Biochemist: The target is an anti-sigma factor antagonist from Pseudomonadota: MNALSIGQTRAGNVCIVTLTGRIDSTSASDVMAELTRLISSGEKSILVDLGAVLYLTSAAFRALLVATNEAERRAAKLALCNLAGHVRELFEMGGLLDVFAIHNSRDEALKQLAGPHA

The starting antibody Fv, numbered sequentially along each chain, is: VH: EVQLLESGGGLVQPGGSLRLSCAASGFTFSSYNMSWVRQAPGKGLEWVSSILKDGSLTYYADSVKGRFTISRDNSKNTLYLQMNSLRAEDTAVYYCARHAKRRNSYSGPMDVWGQGTTVTVSS VL: QAVLTQPASLSASPGASASLTCTLRSGIDVDLFWIYWYQQKPGSPPQYLLRYLSDSKKQQGSGVPSRFSGSKDASANAGILLISGLQSEDEADYYCMILNNYAYVFGGGTKLTVL

Computed backbone of the complex, before any changes:
């Protein structure tokens, strides 16, 4: 059973959300709620690590898009990293890579997200 | 002026070959992905083929795979379409199109189009 | 089963609005796709108008008037091009397009008549 696990860690001012497993319609709602909660609580830099995601549904994509839009509205930064080859290919096939701030690695993403807290 | 100018169209018999060229000017050609799109008389648009800015990957519509070859020469700012084993249904105006640049994307909208060159395949 | 289906023709009066639909084949979810729109006038190549993914992710083509806008109807699995304040120069063929599995796919086009 590859039920979704949502982990949270921190590096400096960046909140790192690690998604592990399959994101179905129910768990996509959980992802959207958790990311939205972090943004509403005042987090200004959020990194979603997708390296352990086995499968990405349309509901999961929609949840990430909603979270990205909310971050923009709140002047927070939200980025994705570690898109695996097959998950990255799904984004590429539909021309969706330009929708998100995407980095190849956690380290690269943290460099871009780091900055003075306002 | 950003411009694309197609050439090489003409009348050809079924089974024949043609090579289309598209001369680019007014922009850094090597920075842009490119496509060929065709339009049969009185019909809609049909994507034919695409090539990445560095030539590293090519893509084809199923209707032309194995018969058509897209290529580019970035030193000459020219896009090519080699068309072999031509069929009557390949009769169309062939457009060269430039894709807008996008960060982290294979493609963007086709934001610049040439005037087209006409290919007629008739026995 | 065409990937994208557009009505062949649509008529509307000057000053009115026209709503042009682009319906995706069953099994292809409109919410996952940029819907690109192109205008073509007789004797001319197509011109890019805009693309739409969502209200927060959309892009107008250079020089394209704001009376052209995109949207989606998820219940109909369709992209929509709205043209408000119709003018005589809006009479043209309109094509939608998606990028699906590395292939660009055009709809069959809608001929808009303004009378």
């Amino acid at each position: 059973m590859n039920a979704l696990s949502i982990g949270q860690t921190r590096a400096g001012n960046v909140c790192i959300v690690t998604l592990t497993g399959r994101i179905d319609s129910t768990s996509a709602s959980d992802v959207m709620a958790e990311l939205t909660r972090l943004i509403s609580s005042g987090e200004k830099s959020i990194l979603v690590d997708l390296g352990a995601v086995l499968y990405l549904t349309s509901a999961a994509f929609r949840a990430l898009l909603v979270a990205t839009n909310e971050a923009e509205r709140r002047a927070a930064k939200l980025a994705l990293c570690n898109l695996a080859g097959h998950v990255r290919e799904l984004f590429e096939m539909g021309g969706l890579l330009d929708v998100f701030a995407i980095h190849n690695s956690r380290d690269e993403a943290l460099k871009q997200l780091a900055g003075p807290h306002a | 002026e950003v411009q694309l100018l197609e050439s090489g169209g003409g009348l050809v018999q079924p089974g024949g070959s043609l090579r289309l060229s598209c001369a680019a000017s007014g922009f850094t050609f090597s920075s842009y992905n490119m496509s060929w799109v065709r339009q049969a008389p009185g019909k809609g648009l049909e994507w034919v083929s695409s090539i990445l800015k560095d030539g590293s990957l090519t893509y084809y519509a199923d209707s032309v795979k194995g018969r058509f070859t897209i290529s580019r020469d970035n030193s000459k700012n020219t896009l090519y379409l080699q068309m072999n084993s031509l069929r009557a249904e390949d009769t169309a105006v062939y457009y060269c199109a430039r894709h807008a640049k996008r960060r982290n994307s294979y493609s963007g909208p086709m934001d610049v189009w040439g005037q087209g060159t006409t290919v007629t395949v008739s026995s | 089963q065409a990937v994208l289906t557009q009505p062949a023709s649509l008529s509307a009066s000057p000053g009115a609005s026209a709503s042009l639909t682009c319906t995706l084949r069953s099994g292809i979810d409109v919410d996952l796709f940029w819907i690109y729109w192109y205008q073509q006038k007789p004797g001319s190549p197509p011109q890019y108008l805009l693309r739409y993914l969502s209200d927060s992710k959309k892009q107008q083509g250079s020089g394209v008037p704001s009376r052209f806008s995109g949207s989606k109807d998820a219940s109909a699995n369709a992209g929509i091009l709205l043209i408000s304040g119709l003018q005589s120069e809006d009479e043209a063929d309109y094509y939608c397009m998606i990028l699906n599995n590395y292939a660009y796919v055009f709809g069959g086009g809608t001929k808009l008549t303004v009378l």

Structural biologist: Every structure here, and every gain, loss or tie, is a computational estimate rather than a measurement.

Biochemist: Heavy-chain Leu57, in CDR-H2, has no steady target contact. Would Leu57Arg help or hurt?

Structural biologist: Help, greatly, by prediction, so this design becomes the baseline. Arg57 forms a salt bridge with target Glu92, probably supplying reach and charge that leucine lacks. Light-chain Trp34 and Tyr102 also gain hydrogen bonds to target Asp98 and Glu92, respectively.

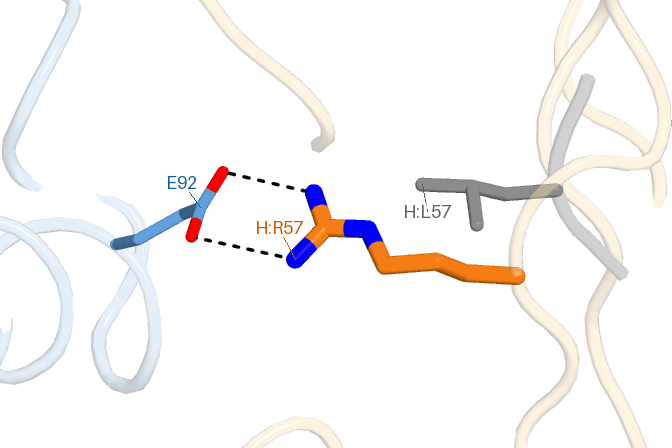
Heavy-chain Leu57Arg, with the old side chain gray, the new one orange and target Glu92 blue. Throughout, dashed lines are the polar contacts of just the one model drawn; the text follows the consensus of the predictions, so the two can differ.

Biochemist: Light-chain Trp34, in CDR-L1, hydrogen-bonds to the target's Asp98 and Gly95 backbone and rests against its Val99. Does Trp34Phe undermine the baseline?

Structural biologist: Yes, predicted binding falls sharply. Phenylalanine still meets Val99 but has no ring NH, and losing those hydrogen bonds is the likely cost. The salt bridge from light-chain Arg51 to Asp98 goes too.

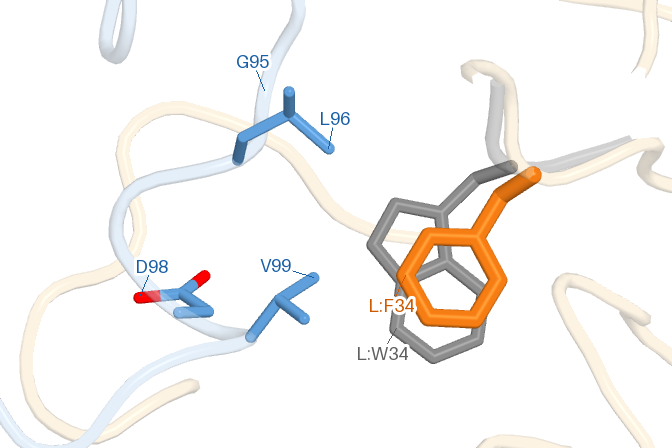
Light-chain Trp34Phe with target Gly95, Leu96, Asp98 and Val99.

Biochemist: Light-chain Asp31, in CDR-L1, lies against target Arg62 in a salt bridge. True or false: Asp31Ala would favor binding.

Structural biologist: False; predicted binding is about the same, and Asp31 stays. Alanine only grazes target Arg62 and Leu65, while heavy-chain Arg102 gains a salt bridge to target Asp98. Light-chain Asp29 also pairs with Arg62, perhaps making a second acid dispensable.

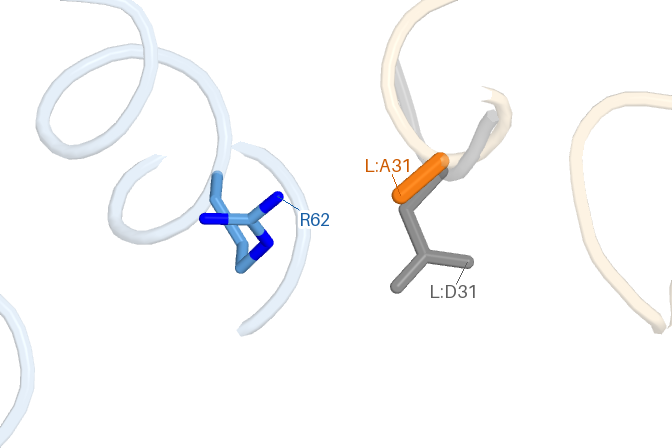
Light-chain Asp31Ala with target Arg62.

Biochemist: Next door, light-chain Leu32 nestles against target Ser58, Phe61 and Arg62. Would Leu32His help or hurt?

Structural biologist: Hurt, badly, in the prediction. No reliable pose emerges, so I can't describe new contacts. A polar ring may be a poor partner for the hydrophobic Phe61.

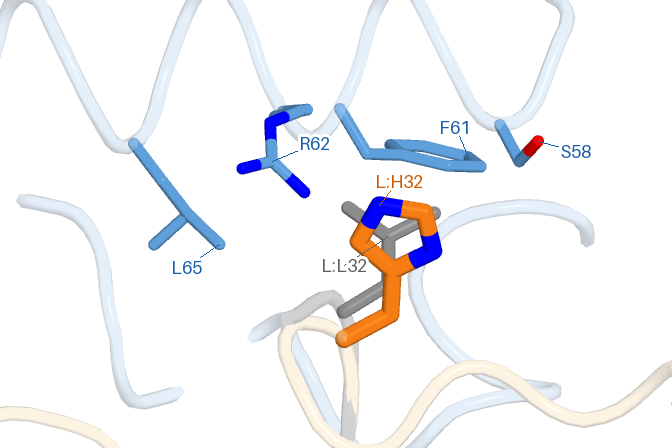
Light-chain Leu32His with target Ser58, Phe61, Arg62 and Leu65.

Biochemist: Light-chain Leu99, in CDR-L3, sits against target Gly94. Does Leu99Gly undermine what the baseline does well?

Structural biologist: Yes, modelled binding weakens. Glycine merely brushes target Gly95, and light-chain Asn101 loses its backbone hydrogen bond with target Met93, among other losses that new CDR-H3 contacts don't offset. Leucine's bulk probably helps seat the loop.

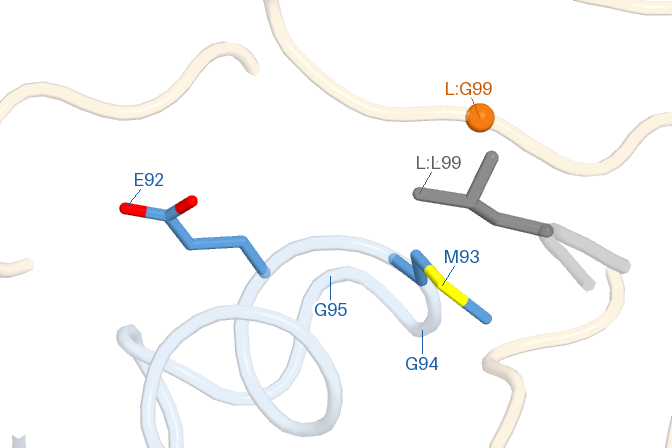
Light-chain Leu99Gly with target Glu92, Met93, Gly94 and Gly95.

Biochemist: Heavy-chain Leu52, in CDR-H2, makes no lasting target contact. True or false: Leu52Arg would favor binding.

Structural biologist: True, by prediction, and it joins the baseline. Arg52 forms a salt bridge with target Glu92, while heavy-chain Arg57 now pairs with target Glu89. Two positive charges seem to suit these neighboring acids on the helix.

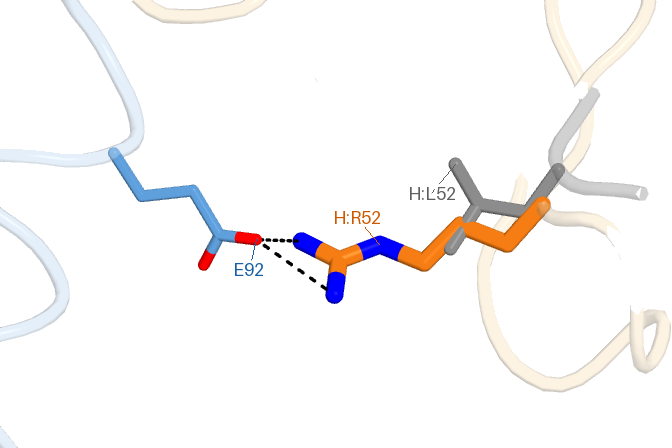
Heavy-chain Leu52Arg with target Glu92.

Biochemist: Heavy-chain Tyr106, in CDR-H3, only skims target Glu92. Would Tyr106His help or hurt?

Structural biologist: Neither, really; predicted binding holds level, so tyrosine stays. Histidine lies against Glu92 and hydrogen-bonds to it, but light-chain Tyr102 loses its own bond there, and heavy-chain Ser107 lets go of target Gly95 and Asp98. The changes may cancel.

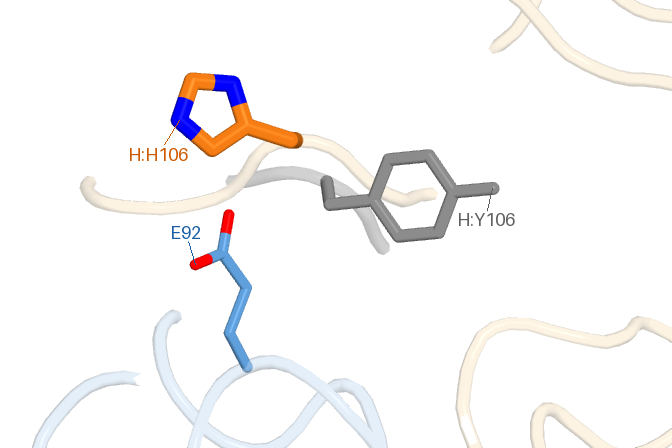
Heavy-chain Tyr106His with target Glu92.

Biochemist: Heavy-chain Arg102, also in CDR-H3, leans on target Asp98. Does Arg102Glu undermine the baseline?

Structural biologist: Yes, binding is expected to drop. Glutamate puts a negative charge near Asp98, which probably repels it. Asp98 gains hydrogen bonds from the CDR-H3 backbone but loses its bonds to heavy-chain Ser107 and light-chain Trp34 and Arg51.

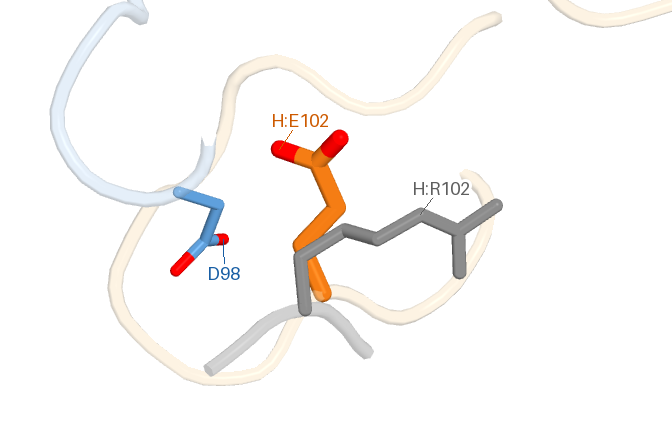
Heavy-chain Arg102Glu with target Asp98.

Biochemist: Heavy-chain Arg57 has that salt bridge with target Glu89. True or false: Arg57Asn would favor binding.

Structural biologist: False; it is predicted to disfavor binding. Asparagine finds no stable contact, and light-chain Tyr102 loses a hydrogen bond to Glu89. Like the original leucine, it presumably lacks the length and charge to engage these acids.

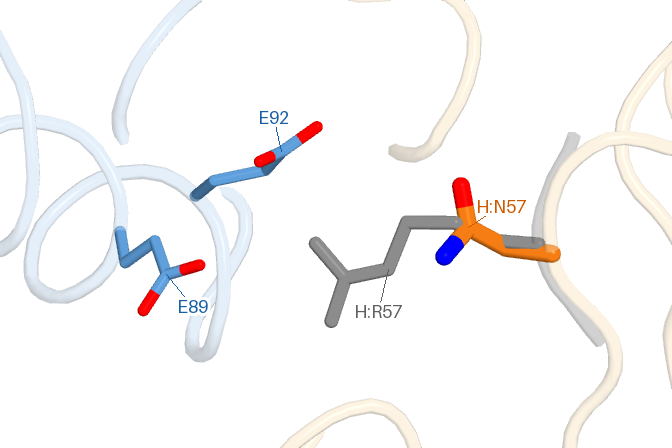
Heavy-chain Arg57Asn with target Glu89 and Glu92.

Biochemist: Light-chain Leu53, in CDR-L2, touches target Val99. Would Leu53Phe help or hurt?

Structural biologist: Help, the prediction says, and this design is the new baseline. Phenylalanine spans target Leu65, Leu96 and Val99. Covering more of that hydrophobic patch apparently outweighs a few lost contacts, including hydrogen bonds from light-chain Ser56 and Lys57.

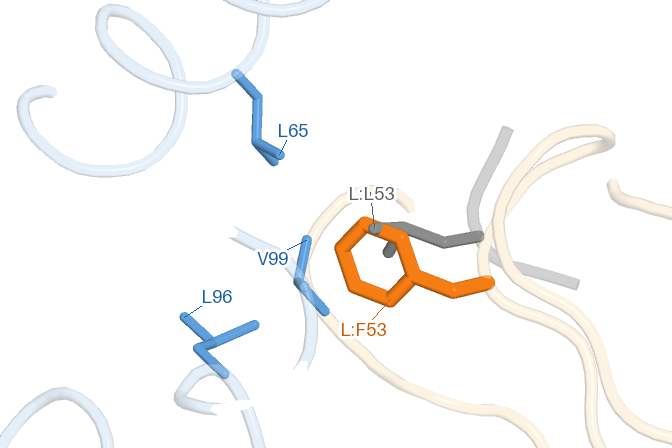
Light-chain Leu53Phe with target Leu65, Leu96 and Val99.

Biochemist: With light-chain Phe53 covering those three residues, does Phe53Tyr undermine the baseline?

Structural biologist: Yes, computed binding is far worse. Tyrosine touches the same three, and light-chain Asp31 loses its packing against target Arg62, which hardly explains so large a drop. Burying a hydroxyl among hydrophobic side chains is one possible cost.

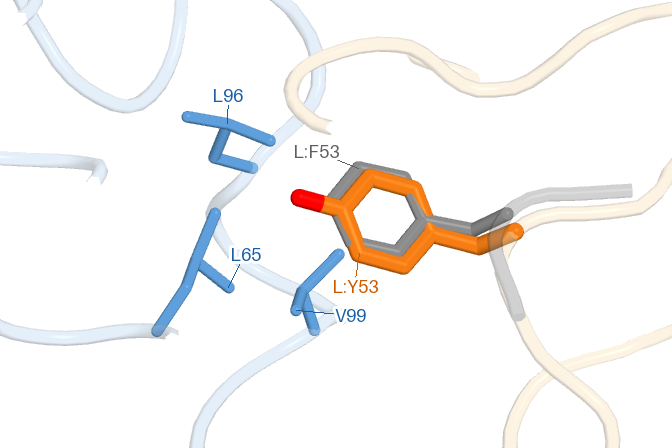
Light-chain Phe53Tyr with target Leu65, Leu96 and Val99.

Biochemist: Heavy-chain Tyr106 still just grazes target Glu92. True or false: Tyr106Asn would favor binding.

Structural biologist: False; predicted binding is essentially unaffected, and the baseline stands. Asparagine has no consistent contact. Heavy-chain Asn104 picks up target Leu97, while heavy-chain Ser107 and light-chain Asp31 lose contacts. With histidine also neutral, this side chain seems to matter little.

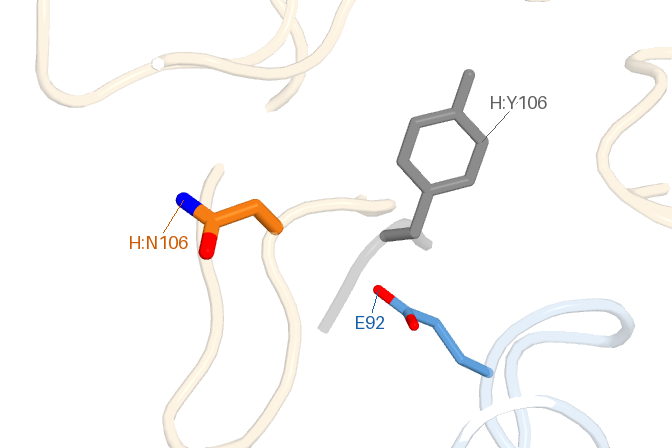
Heavy-chain Tyr106Asn with target Glu92.

Biochemist: Heavy-chain Ser107, in CDR-H3, rests on target Gly95 and hydrogen-bonds to target Asp98. Would Ser107Asp help or hurt?

Structural biologist: Neither, really, as modelled, so serine stays. Aspartate gives up those contacts and sits near the like-charged Asp98. The contacts don't explain why that is tolerated.

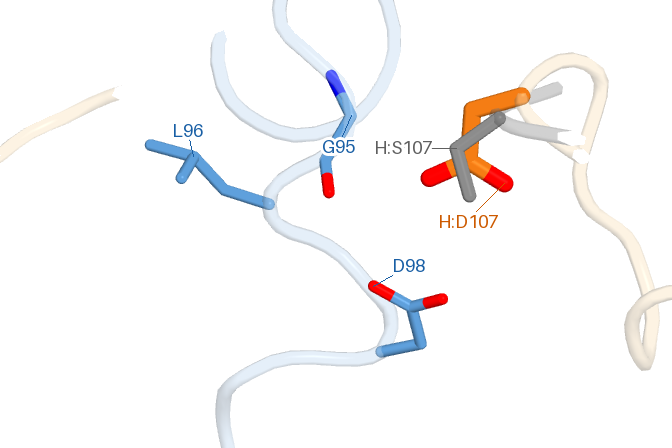
Heavy-chain Ser107Asp with target Gly95, Leu96 and Asp98.

Biochemist: Light-chain Leu32 still lies against target Ser58, Phe61 and Arg62. Does Leu32Gly undermine the baseline?

Structural biologist: Yes, predicted binding declines. Glycine makes only glancing contact with target Leu65 and Leu96. Together with the histidine result, that suggests this site needs both bulk and hydrophobic character.

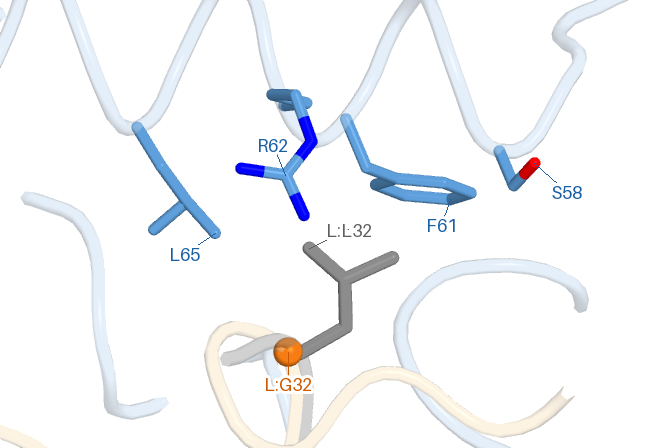
Light-chain Leu32Gly with target Ser58, Phe61, Arg62 and Leu65.

Biochemist: Which design ranks highest overall?

Structural biologist: The one carrying heavy-chain Leu52Arg and Leu57Arg with light-chain Leu53Phe, predicted to bind far better than the start: VH: EVQLLESGGGLVQPGGSLRLSCAASGFTFSSYNMSWVRQAPGKGLEWVSSIRKDGSRTYYADSVKGRFTISRDNSKNTLYLQMNSLRAEDTAVYYCARHAKRRNSYSGPMDVWGQGTTVTVSS VL: QAVLTQPASLSASPGASASLTCTLRSGIDVDLFWIYWYQQKPGSPPQYLLRYFSDSKKQQGSGVPSRFSGSKDASANAGILLISGLQSEDEADYYCMILNNYAYVFGGGTKLTVL

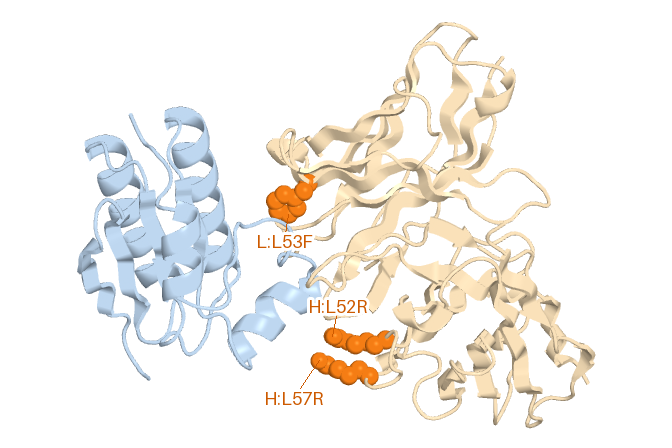
The whole final complex, with the target pale blue, the binder pale orange and side chains that differ from the start as orange spheres.

Biochemist: So what does this target want from a binder?

Structural biologist: The predictions favor long, positive side chains at heavy-chain 52 and 57, facing target Glu92 and Glu89. They favor hydrophobic bulk on the light chain: Phe53 over target Leu65, Leu96 and Val99, Leu32 against target Phe61, and Leu99 against target Gly94. At light-chain 34, they prefer tryptophan, which both packs and donates hydrogen bonds.

They disfavor polar rings at light-chain 32 and 53, glycine at light-chain 32 and 99, and an acid at heavy-chain 102, beside target Asp98. Light-chain 31 and heavy-chain 106 and 107 look more forgiving, at least for the mutations tried.